Our target is a dihydrofolate reductase family protein from Nocardioides panacis.

Target sequence: MGRLVYSAISSLDGYVADQEGDFSWSAPDEEVHAFVNDLLRPVGTHLYGRRMYDVLVAWETLPDEPDAPAVVRDFAKIWRAADKVVYSTTLPAVTSARTRLERRFDPDAVRRLVASADRDVTIGGPRLGARAFQAGLVDDVHLFWSPVLVGGGTSALPEGIRLELEPVATHQFGNGVVHLQYRVRR

Starting binder sequence: EELSDDEMEKELKKKLKAWYKGGDSDEFVAFFKKVKNVKNKKLRNKFLSYLSFLKFVDYDDDDDD

Every structure here is computed, and every statement about binding is inferred from those structures rather than measured.

The first candidate changes the binder's Lys13 to Pro, Lys55 to Pro and Tyr59 to Asp. Together they appear beneficial to predicted binding, and this becomes our template, the best design so far. Pro55 gives up the lysine's hydrogen bond to the target's Thr122, but keeps Tyr48 and Met52, adds Leu56 and makes a backbone hydrogen bond with Gly125. Tyr59 only grazed the target's Arg51, whereas Asp59 forms a salt bridge with Arg127. Pro13 mostly withdraws from the target's Ser24. Since the changes arrive together, we cannot credit any one.

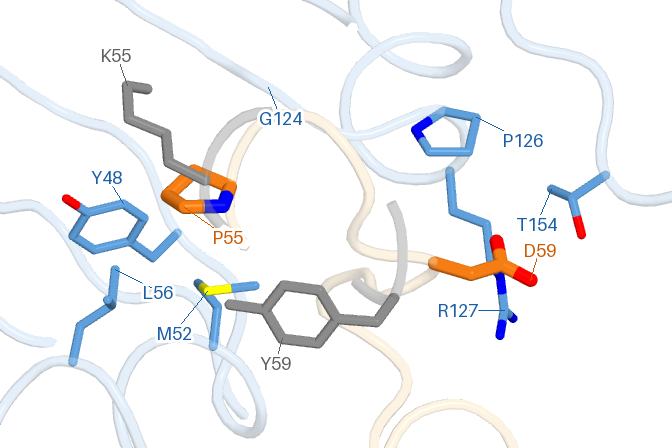
Lys55 to Pro and Tyr59 to Asp near the target's Tyr48, Met52, Leu56 and Arg127, with old side chains gray, new ones orange and target residues blue. Dashes in these pictures mark polar contacts in a single prediction; a bond that most other predictions lack is treated as absent in the text.

Next, Ser52 to Ala, in the binder's third helix. Modelled with the target, this variant is seemingly a stronger binder, so we carry it forward. The serine hydrogen-bonded to the target's His33 and touched Phe75. Alanine leaves the histidine and nestles against Trp59 and Phe75, suggesting that a methyl group suits these aromatic neighbours better than a hydroxyl.

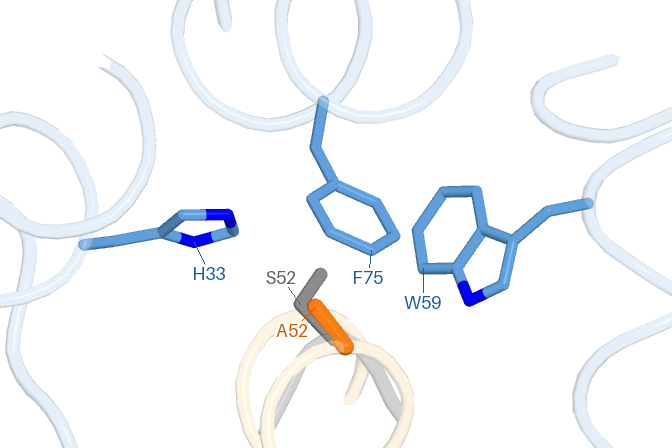
Ser52 to Ala, with the target's His33, Trp59 and Phe75.

For Trp19 to Phe, Phe28 to Tyr and Asp62 to Ser together, the model expects binding to fall sharply. The template stays. The new rings keep the old partners on the target: Arg51 and Val55 for position 19, Val55 for position 28. Ser62, in the binder's acidic tail, trades a salt bridge with the target's Arg131 for a hydrogen bond and loses Arg104 and Phe105. The lost charge or either altered ring could be responsible.

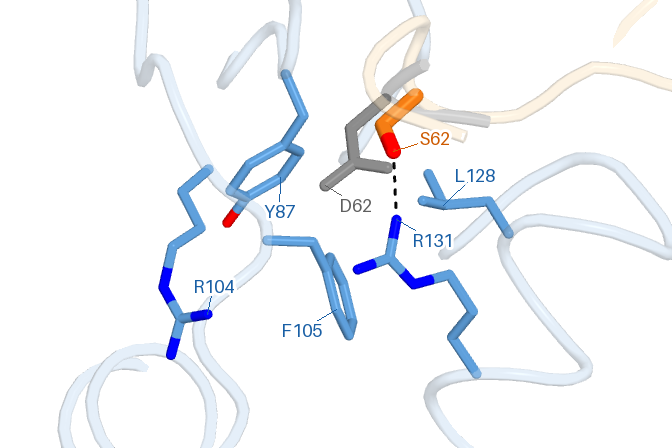
Asp62 to Ser, with the target's Tyr87, Arg104, Phe105 and Arg131.

Now take Lys17 to Leu, in the first helix. Between template and variant, neither is predicted to bind better, so we keep the template. The lysine lay along the target's Glu20, Gly21 and Asp22, while leucine touches only Gly21. Despite those acidic neighbours, the positive charge apparently contributes little.

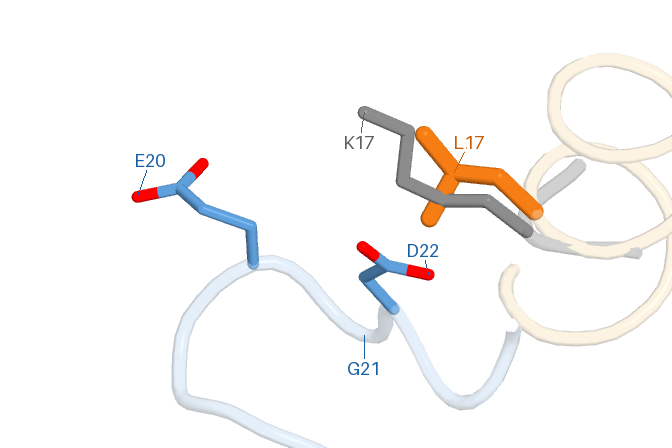
Lys17 to Leu, with the target's Glu20, Gly21 and Asp22.

Trp19 to Tyr, also in the first helix, yields a binder predicted to grip far less firmly than the template. Like tryptophan, tyrosine rests against the target's Arg51 and Val55 and keeps the backbone hydrogen bond to Arg51. It even adds a bond to that arginine's backbone. These contacts don't explain the drop, though the larger indole may fill the space better or support the binder's own fold.

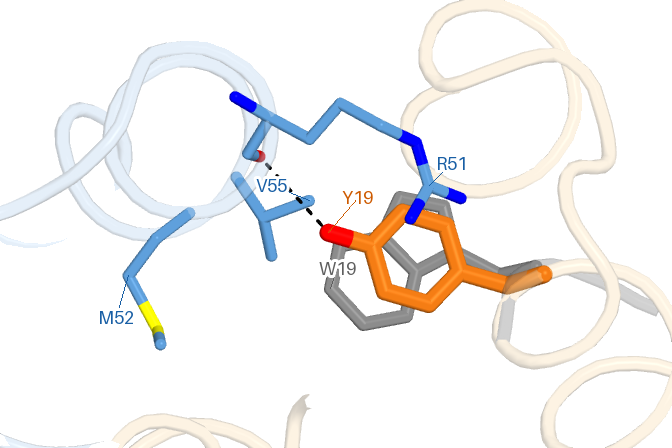
Trp19 to Tyr, with the target's Arg51, Met52 and Val55.

In the tail, Asp60 to Thr is predicted to be inconsequential for binding, and we leave it behind. The aspartate hydrogen-bonded to the target's backbone at Arg50, Arg51, Met52 and Leu128, whereas threonine merely leans on Arg51. That looks like a lot to lose, so perhaps bonds drawn for a flexible tail count for less than they seem to.

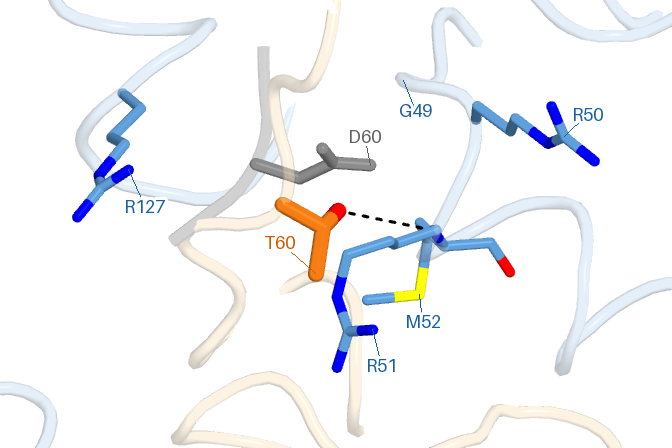
Asp60 to Thr, with the target's Gly49, Arg50, Arg51 and Met52.

Trp19 to Asp appears severely detrimental to predicted binding. The model cannot place this binder reliably, so we have no new contacts to read. A small charged group is presumably a poor substitute for a broad ring covering the target's Val55 and Arg51, even though the arginine offers an opposite charge.

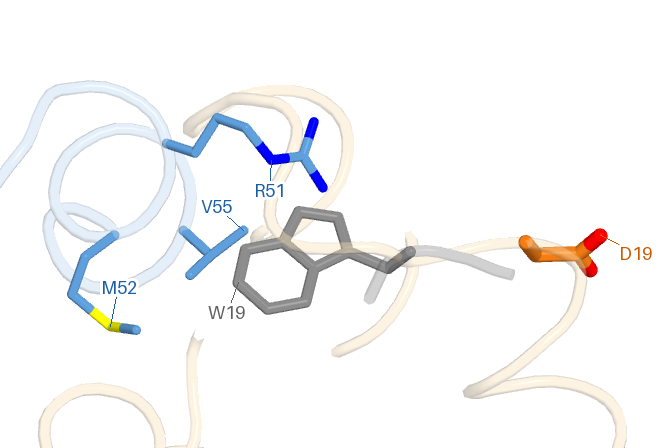
Trp19 to Asp, laid onto the template's pose, with the target's Arg51, Met52 and Val55.

Here we change Lys46 to Phe, Leu51 to Met and Val57 to Trp. In the modelled complex, this variant is seemingly a much weaker binder. Phe46 settles against the target's Ala27, which the lysine only brushed, and Met51 adds Val55 to its existing partner Trp59. Trp57 keeps the target's Phe23, leaves Val16 and spreads across Ile9, Ser26, Ala27 and Pro28, hydrogen-bonding to Ser26. The added bulk may disturb the fit, but we cannot single out a change.

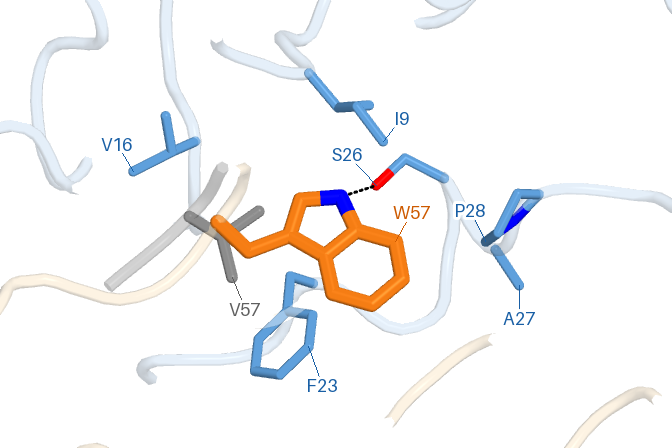
Val57 to Trp, with the target's Ile9, Val16, Phe23, Ser26, Ala27 and Pro28.

For Trp19 to Gln, the model expects binding to fall steeply. Glutamine hardly reaches the target's Arg51 and Val55, and the backbone hydrogen bond to Arg51 disappears. Aromatic, acidic and neutral polar replacements have now each fared badly on their own, which suggests this position needs the size and shape of tryptophan.

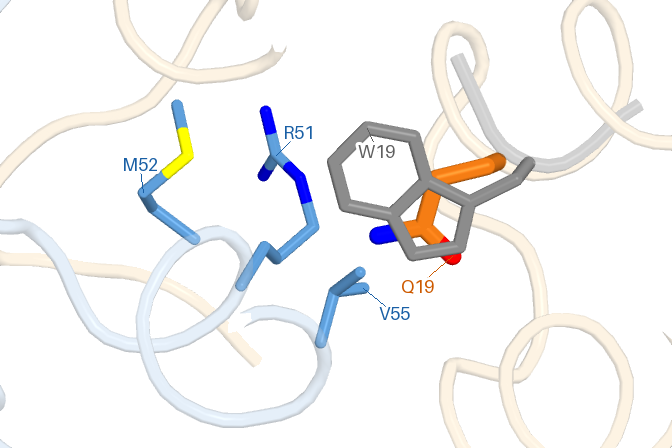
Trp19 to Gln, with the target's Arg51, Met52 and Val55.

Consider Phe28 to Met, in the second helix. Of template and variant, the better predicted binder is the template. Both side chains touch the target's Val55, so the contact alone doesn't explain it. A rigid ring may hold this hydrophobic patch together better than a flexible chain.

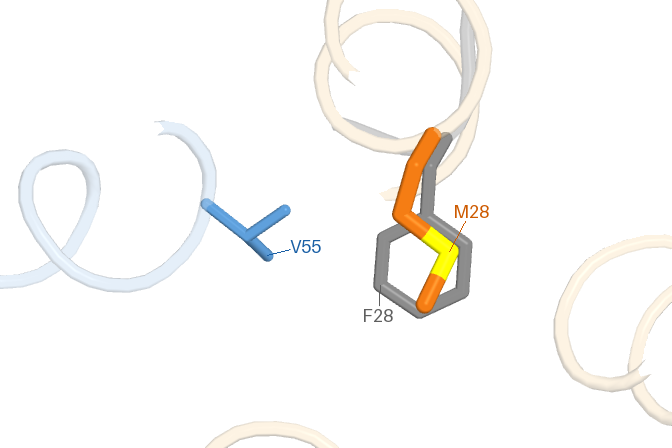
Phe28 to Met, with the target's Val55.

Further along that helix, Lys36 to Tyr yields a binder expected to hold the target less firmly. The lysine formed a salt bridge with the target's Asp64. Tyrosine instead lies against Leu62 and Pro63, hydrogen-bonding to the proline's backbone. A positive charge may suit this acidic loop better, although the same bridge vanished with Asp60 to Thr at no evident cost.

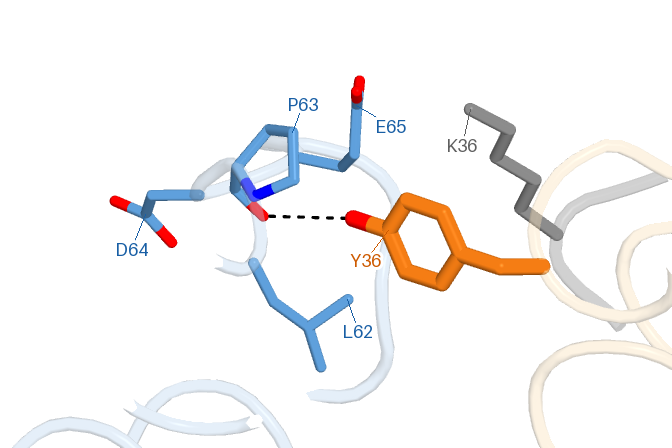
Lys36 to Tyr, with the target's Leu62, Pro63, Asp64 and Glu65.

Gly22 to Ala, in the turn after the first helix, is predicted to harm binding. Glycine just skimmed the target's Arg51, and alanine makes no lasting contact. Next door, the binder's Gly23 loses its backbone hydrogen bond to Arg51, while the binder's Tyr20 gains one. The turn probably relies on a backbone shape that glycine adopts more easily.

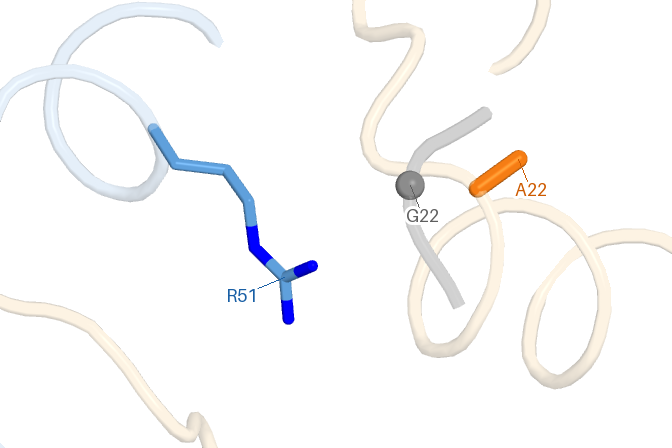
Gly22 to Ala, with the target's Arg51.

Lys21 to His, at the end of the first helix, appears detrimental to predicted binding. The lysine sat loosely beside the target's Glu20 and Gly21, and histidine makes a hydrogen bond to the Glu20 backbone. Elsewhere, though, the binder's Ser49 loses the target's His33, and its Val57 loses Val16. A small shift in pose might outweigh the new bond.

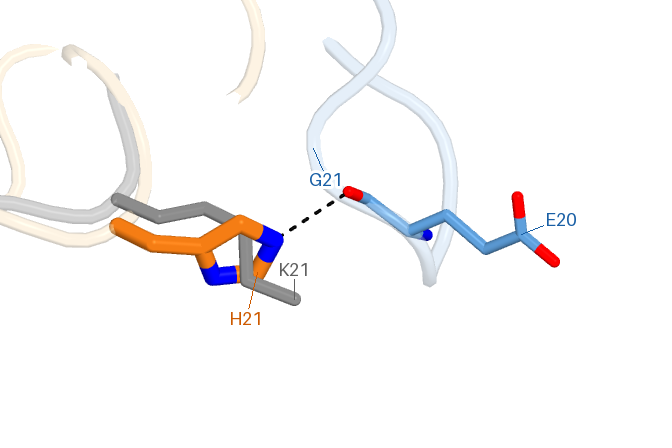
Lys21 to His, with the target's Glu20 and Gly21.

Back in the third helix, we change Asn45 to Met. The modelled variant is seemingly a stronger binder and becomes the template. Asparagine touched only the target's Pro69, while methionine also reaches Glu30 and Val71. A longer nonpolar side chain plausibly covers the proline and valine better than a short amide.

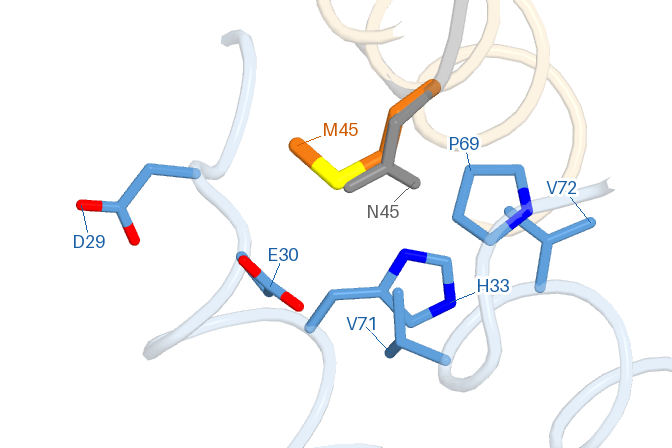
Asn45 to Met, with the target's Glu30, Pro69 and Val71.

For Leu48 to Tyr, one helical turn along, the model expects binding to rise, and we keep the change. Leucine contacted the target's Trp59 and Val72. Tyrosine retains both, extends to Pro63 and Glu65, and hydrogen-bonds to that glutamate. A ring with a polar tip seems well matched to a hydrophobic patch with an acidic rim.

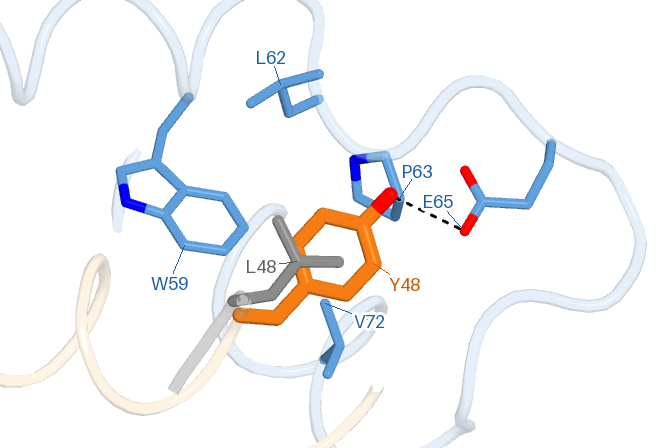
Leu48 to Tyr, with the target's Trp59, Pro63, Glu65 and Val72.

That gives us the best design overall, carrying Pro13, Met45, Tyr48, Ala52, Pro55 and Asp59. It is predicted to bind far better than the starting design, with a confidently modelled interface.

Final binder sequence: EELSDDEMEKELPKKLKAWYKGGDSDEFVAFFKKVKNVKNKKLRMKFYSYLAFLPFVDDDDDDDD

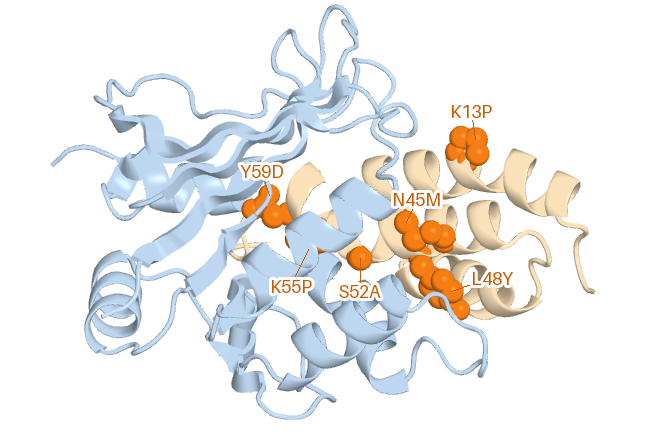
The final complex, with the target pale blue, the binder pale orange and side chains that differ from the start as orange spheres.

So what does this target want? The predictions favor a largely nonpolar third helix on the binder: a long hydrophobic side chain at 45 over the target's Pro69 and Val71, tyrosine at 48 between Trp59 and Glu65, and small alanine at 52 against Trp59 and Phe75. The binder's Phe53 and Phe56 sit against the target's Ile9 and Val36, though neither was varied. Pro55 and Asp59 belong to the favored design but were never tested alone.

At the target's Arg51 and Val55, the predictions favor tryptophan at binder position 19 above all, along with phenylalanine at 28 and glycine in the turn at 22. They prefer lysine at 21 and 36, near the target's acidic loops, while positions 17 and 60 each tolerate the replacement tried. They argue against smaller or polar substitutes for Trp19, against the combined enlargement of 46, 51 and 57, and against assuming that an extra hydrogen bond or a wider contact makes a better binder.